Interviewer: What is the target?

Designer: It is the phosphocarrier protein HPr from Desulfovibrionales, and the binder is a nanobody directed at a mostly helical patch. Every structure, and every gain, loss or tie, is computed rather than measured.

Interviewer: The target sequence is: MDTQTNVSETQRQYLTRRVCVVNELGLHARPAARLAQEAQKFSSRILLKAGAQEVDAKSILDILTLAARNGCGLEIMASGEDAAQAVEHLARLFRTKFQEG

The starting nanobody is: QVQLVESGGGMVQPGGSLRLSCAASGFTSSNYADSWVRRAPGKGPEWVSTIHNRDDDPSYADSVKGRFTISRDNAKNTLYLQMNSLKPEDTALYYCARVVLPPGRPGKIHWGQGTQVTVSS

Co-folded model of the target and the binder:
Amino acid sequence: MDTQTNVSETQRQYLTRRVCVVNELGLHARPAARLAQEAQKFSSRILLKAGAQEVDAKSILDILTLAARNGCGLEIMASGEDAAQAVEHLARLFRTKFQEG
Amino acid sequence: QVQLVESGGGMVQPGGSLRLSCAASGFTSSNYADSWVRRAPGKGPEWVSTIHNRDDDPSYADSVKGRFTISRDNAKNTLYLQMNSLKPEDTALYYCARVVLPPGRPGKIHWGQGTQVTVSS
Repeated sequence: MDTQTNVSETQRQYLTRRVCVVNELGLHARPAARLAQEAQKFSSRILLKAGAQEVDAKSILDILTLAARNGCGLEIMASGEDAAQAVEHLARLFRTKFQEG
Repeated sequence: QVQLVESGGGMVQPGGSLRLSCAASGFTSSNYADSWVRRAPGKGPEWVSTIHNRDDDPSYADSVKGRFTISRDNAKNTLYLQMNSLKPEDTALYYCARVVLPPGRPGKIHWGQGTQVTVSS
């Protein structure tokens, strides 16, 4: 999808932040649910990127398809009025293991 | 051919209970997560609950915590949702979904056709 209409001047700009999955079981159901629920609090468009795969950070099922294991690096990408706040909040979740011991 | 078939929906008064089932067939993956997702009239999909087949640590949306219980019967390859203390806002088409997690590949979402739950006085 790399045509004149797809590279228009309306291309979104994203703030990005690298994060690491440090949860021992990876981004399994519990942390995926927490991540999506917290992302939904922001009006920004928020994506998670793992290599070539990009998913909607507000969708639990989409997050689960990443199959992100312990040690996996991801990028948080946010665009919108509250993008800076969203990126910082979600990055903190990764650092605190989504409050899993 | 993989298939997810929901059942157990129906009409119930506020405060009532229903138990939904989702029978899975044709799946060969040993690693997957099962979910209930609902779509209320005029709204987009809302996640309800998820449970992984290899651990017994389910997660719930805040709106259903304490009222709904997700569970699995691995011998029957069936997912359940016990819904108690039902409210009119629980009225929705309820879908089960399975995210299969093959090693070394992106996961894939499979959807059922849905079962209607209607809560009204």

How do they meet?

Designer: Numbering runs sequentially along each chain, without an antibody scheme. The binder's CDR3 and framework cover target Leu61, Leu64 and Thr65, while framework Trp47 rests against target Ala33 and Ile60. CDR2 touches target Ala29, and its Asp57 forms a salt bridge with target Arg30.

Interviewer: The first candidate is S35G/T50S. Binder Ser35 in CDR1 grazes target Leu61, and Thr50 in CDR2 contacts target Ala29. What happens?

Designer: It scores far below the start, and no reliable binding arrangement emerges. Both substitutions trim side chains, possibly leaving gaps, but their effects cannot be separated here.

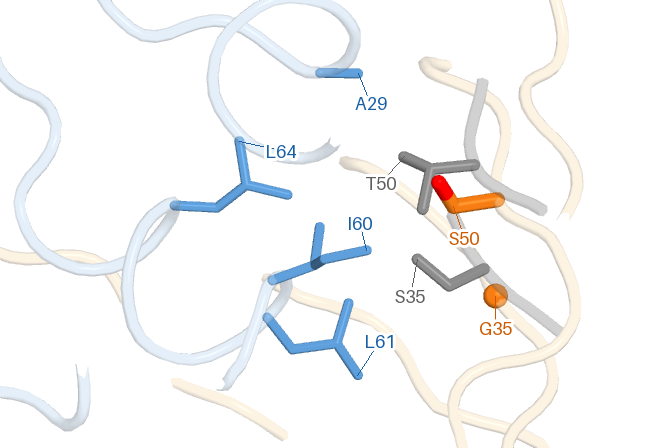
S35G/T50S is shown near target Ala29, Ile60, Leu61 and Leu64, with old side chains gray, new ones orange and target residues blue. In every panel, a dashed line is a polar contact in that particular model; a bond that most other predictions lack is treated as absent in the text.

Interviewer: What about Y32F/T50V? Binder Tyr32 in CDR1 has no consistent target contact, while Thr50 meets target Ala29.

Designer: Predicted affinity increases, making this the current lead. Phe32 also lacks a consistent contact, and Val50 still meets Ala29. Valine may suit that nonpolar neighbor better, though either substitution could be responsible.

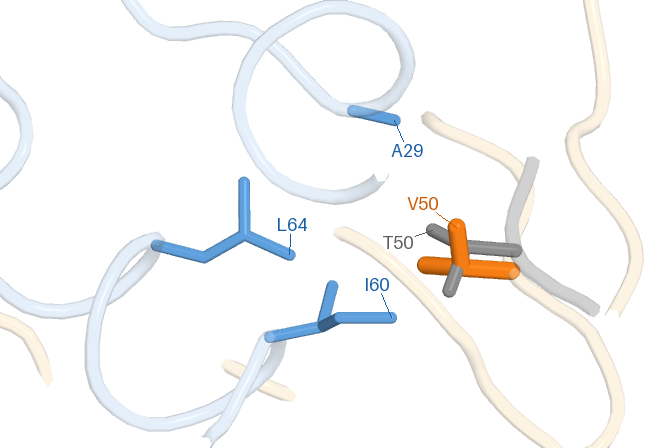
T50V is shown with target Ala29, Ile60 and Leu64.

Interviewer: And P58T, at a CDR2 proline with no stable target contact?

Designer: It ranks higher and is carried forward. Thr58 only brushes target Arg30, but binder Asp56 gains a backbone hydrogen bond to that arginine, and binder Asp57 now packs against and hydrogen-bonds to target His28. Removing proline probably lets the loop settle differently.

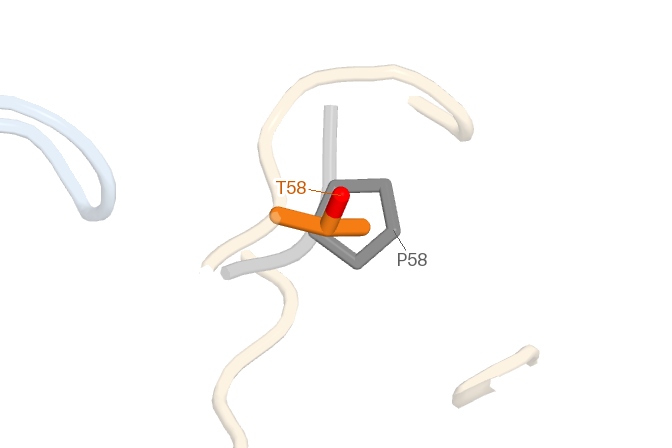
P58T is shown with no target residue close enough to draw.

Interviewer: Binder Asp57 now lies against target His28 and Ala29, hydrogen-bonded to the histidine. How does D57E fare?

Designer: Predicted affinity is lower. Glu57 still touches His28 and forms a salt bridge with target Arg30, but approaches the like-charged target Glu100. The His28 hydrogen bond and binder Asp56's backbone bond both disappear, suggesting that the longer side chain fits poorly.

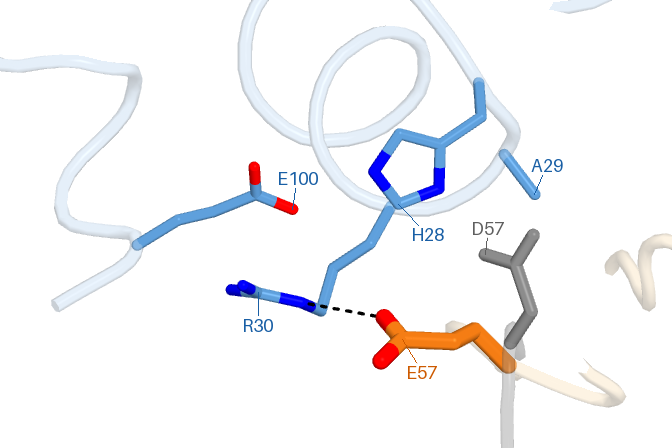
D57E is shown with target His28, Ala29, Arg30 and Glu100.

Interviewer: Next is D56S/S59T, in CDR2. Asp56 has that backbone bond to target Arg30, and Ser59 skims target Ala29 and Ala33.

Designer: This candidate is inferior by the score. Thr59 packs against target Ala33 and binder Asp57 against Arg30, but Ser56 makes no steady contact. The lost bond may outweigh the added packing, although neither substitution is tested alone.

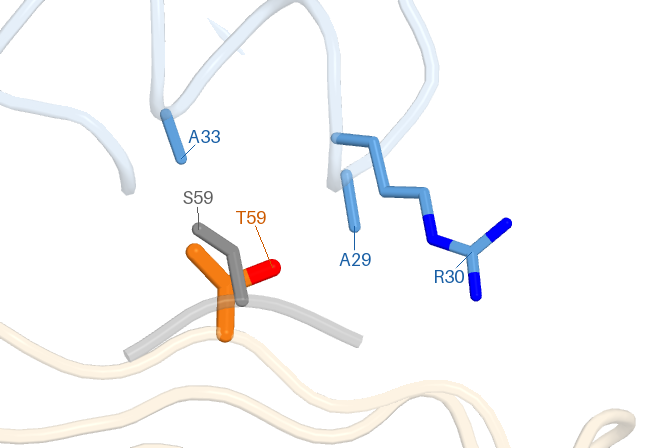
S59T is shown with target Ala29, Arg30 and Ala33.

Interviewer: What of S35Y/D57W? In the current lead, binder Ser35 sits against target Leu61, and Asp57 engages target His28 and Ala29.

Designer: It ranks far lower, and the prediction gives no dependable placement for the binder. Large aromatic rings could crowd either position, but there are no contacts to confirm that.

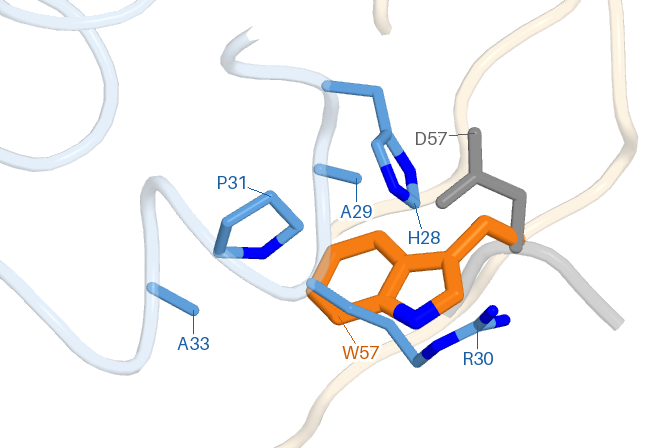
D57W is shown with the variant laid onto the earlier design's pose, near target His28, Ala29, Arg30, Pro31 and Ala33.

Interviewer: And D57K, replacing the same aspartate that bonds to target His28?

Designer: Predicted affinity decreases sharply. Lys57 puts a positive charge near target Arg30, the His28 and Ala29 contacts vanish, and binder Asp56 loses its backbone bond. Binder Leu101 gains contact with target Ala67, but repulsion and lost hydrogen bonds probably dominate.

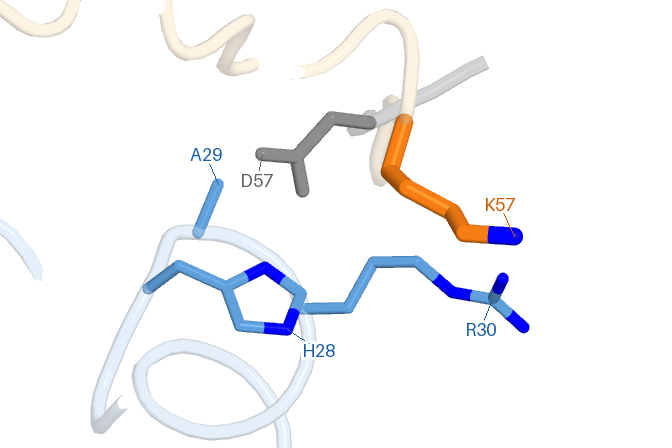
D57K is shown with target His28, Ala29 and Arg30.

Interviewer: H52T/D57T changes CDR2 residues that both touch target His28 and Ala29. Where does it land?

Designer: It scores below the current lead. Thr52 keeps only Ala29, Thr57 lies against target Arg30, and binder Asp56's backbone bond goes again. Losing hold of His28 is a plausible cause, to which either substitution could contribute.

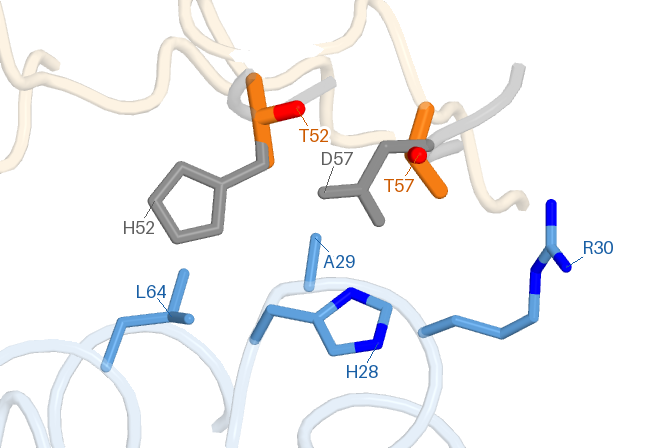
H52T/D57T is shown with target His28, Ala29, Arg30 and Leu64.

Interviewer: In CDR3, Pro106 rests on target Gln53. What does P106D do?

Designer: Predicted affinity is much lower. Asp106 finds no lasting partner. Binder Pro102 gains contact with target Ala67, but binder Gly107 loses its backbone hydrogen bond with target Thr65, as does Asp56 with target Arg30. The proline's rigidity may hold CDR3 in a shape that seats the whole binder.

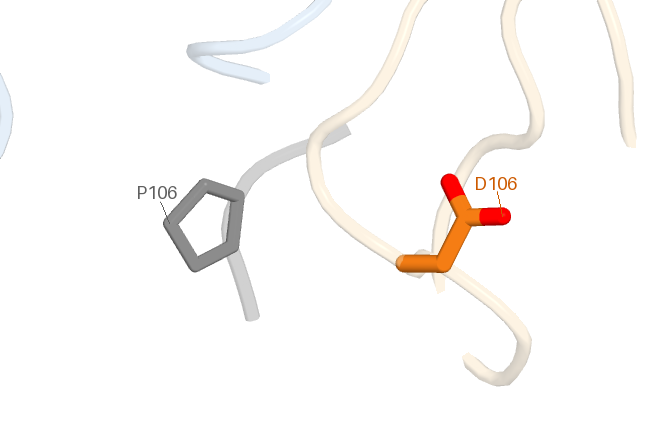
P106D is shown with the old binder laid onto the new pose and no target residue close enough to draw.

Interviewer: And L101H, where the CDR3 leucine lightly touches target Leu64, Thr65 and Ala67?

Designer: The two rank about level, so the current lead stays. His101 packs against Ala67, while binder Pro106 loses contact with target Gln53. Those changes may offset each other.

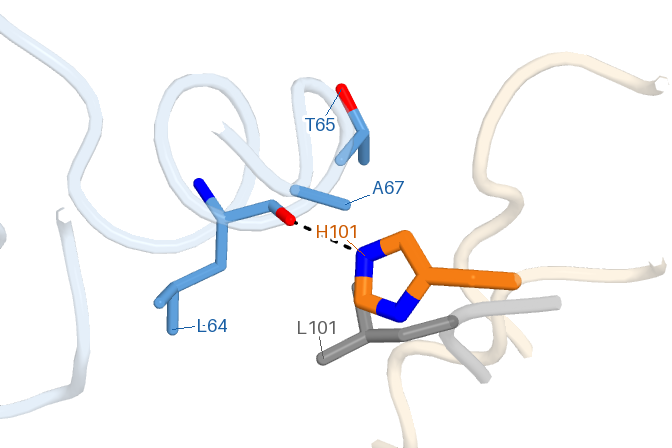
L101H is shown with target Leu64, Thr65 and Ala67.

Interviewer: What does S35G do alone, given binder Ser35's contact with target Leu61?

Designer: Predicted affinity decreases. Gly35 makes no steady contact, although binder Trp47 now reaches target Gln37. Even serine's small side chain seems to fill useful space beside Leu61.

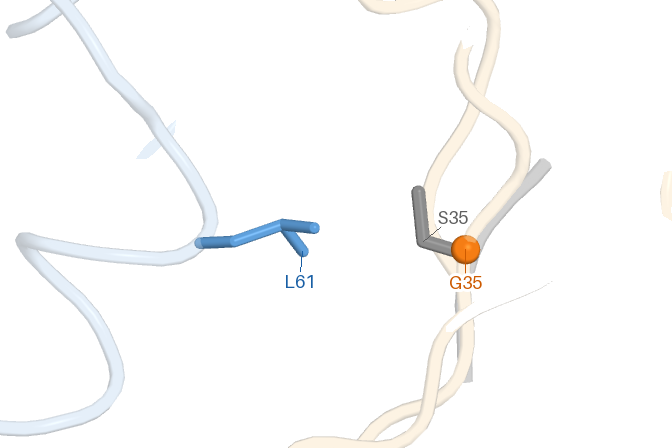
S35G is shown with target Leu61.

Interviewer: The binder's own Ala33, in CDR1, just grazes target Leu64. How about A33Y?

Designer: It is superior by the score and becomes the current lead. Tyr33 packs against target Ala29 and Leu64, while binder Val50 loses its close contact with Ala29. The ring likely spans a nonpolar surface that alanine is too short to cover.

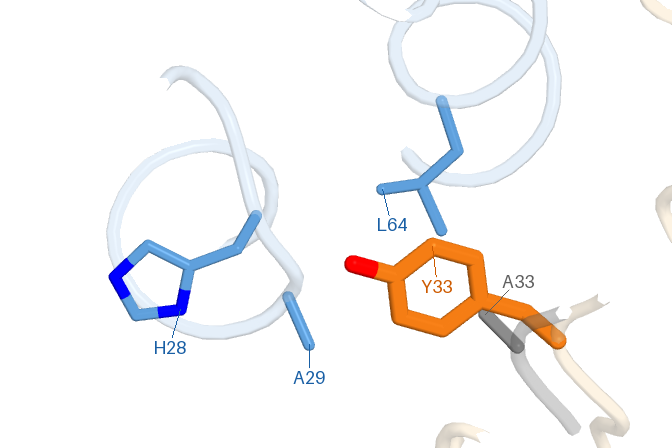
A33Y is shown with target His28, Ala29 and Leu64.

Interviewer: Binder Leu101 now lies against target Thr65. What follows from L101P?

Designer: That candidate ranks lower. Pro101 only brushes target Leu64 and Ala67, although binder Asp57 gains a hydrogen bond to the backbone of target Arg30. The cost may come from losing the Thr65 contact or from constraining the loop.

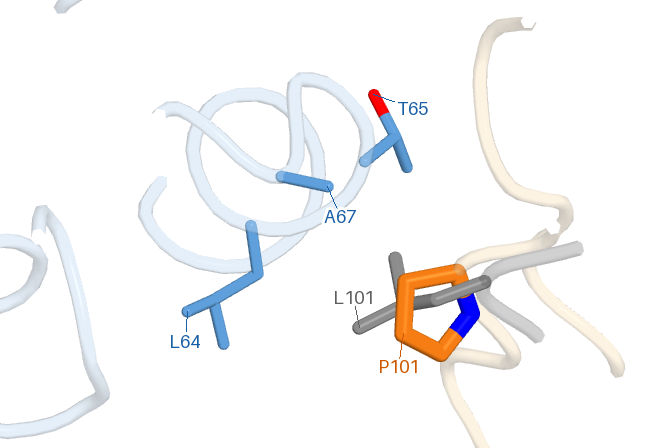
L101P is shown with target Leu64, Thr65 and Ala67.

Interviewer: And V50A, now that binder Val50 only skims target Ala29 and Leu64?

Designer: It scores below the current lead. Ala50 has no consistent target contact. Such light contacts explain little, though valine may also support neighboring binder side chains.

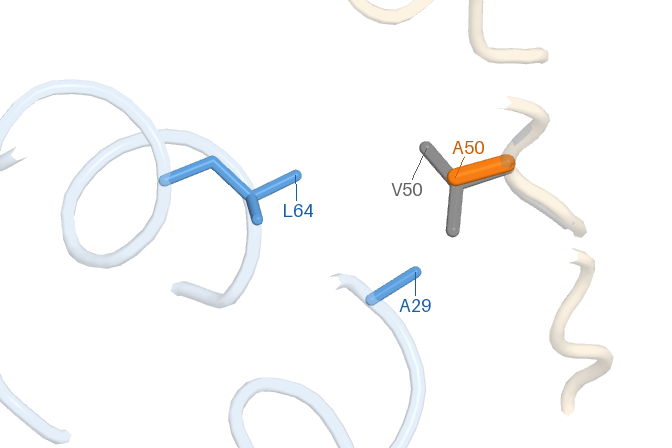
V50A is shown with target Ala29 and Leu64.

Interviewer: What about L101F, again replacing the leucine beside target Thr65?

Designer: Predicted affinity is essentially unchanged, and leucine stays. Phe101 contacts target Leu64, Thr65 and Ala67, and binder Asp57 gains a hydrogen bond to target Arg30's backbone. The contacts do not explain why this brings no gain.

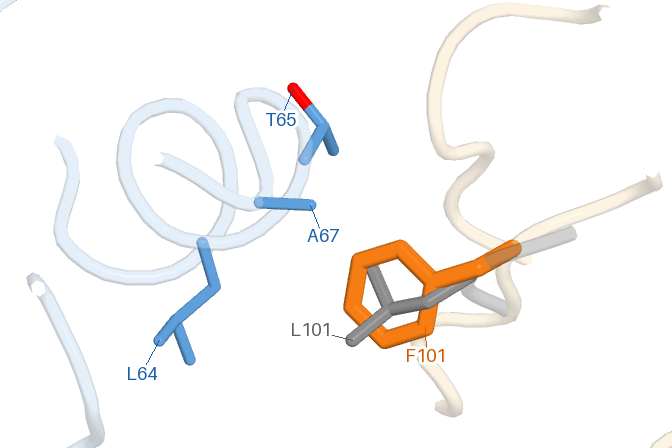
L101F is shown with target Leu64, Thr65 and Ala67.

Interviewer: And S59M, where the binder's serine now sits against target Ala29?

Designer: It scores about the same and is not carried forward. Met59 reaches across target Ala29, Arg30 and Ala33. The cost of ordering a flexible side chain may cancel the wider contact.

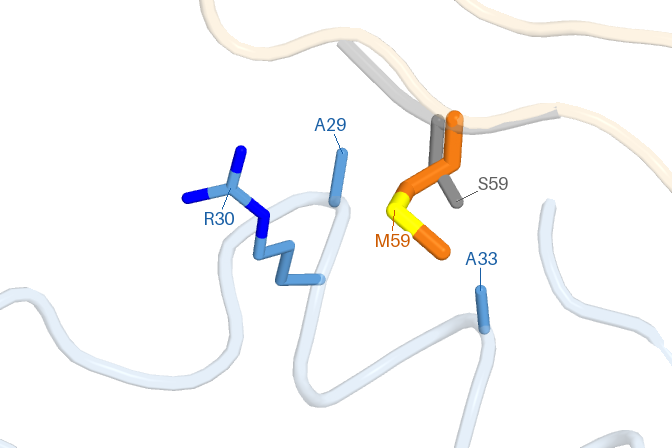
S59M is shown with target Ala29, Arg30 and Ala33.

Interviewer: Which design is best overall?

Designer: The one carrying Y32F/A33Y/T50V/P58T. It ranks far higher than the start, and its interface is predicted with confidence.

Its sequence is: QVQLVESGGGMVQPGGSLRLSCAASGFTSSNFYDSWVRRAPGKGPEWVSVIHNRDDDTSYADSVKGRFTISRDNAKNTLYLQMNSLKPEDTALYYCARVVLPPGRPGKIHWGQGTQVTVSS

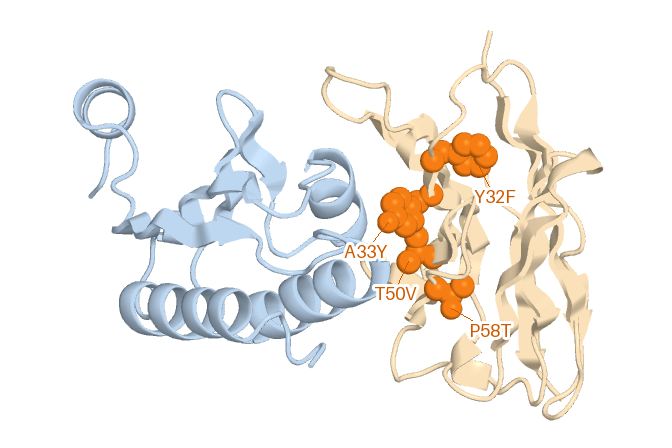
The whole final complex is shown with the target pale blue, the binder pale orange and side chains that differ from the start as orange spheres.

Interviewer: So what does this target want from a binder?

Designer: The predictions favor nonpolar cover over target Leu61, Leu64 and Thr65, supplied by binder Val99, Ile109 and Trp111, with Trp47 against target Ala33 and Ile60. Binder Gly107 adds a backbone bond to Thr65. Those binder positions are never varied, so their roles rest on modelled contacts.

Among the binder positions that are varied, the predictions favor tyrosine at 33 to span target Ala29 and Leu64, and a short aspartate at 57 to bond with target His28. They prefer threonine to proline at 58, serine to glycine at 35, and valine to alanine at 50. They disfavor glutamate and especially lysine at 57, proline at 101, and aspartate in place of Pro106. Larger side chains at 59 or 101 touch more of the target without raising predicted affinity.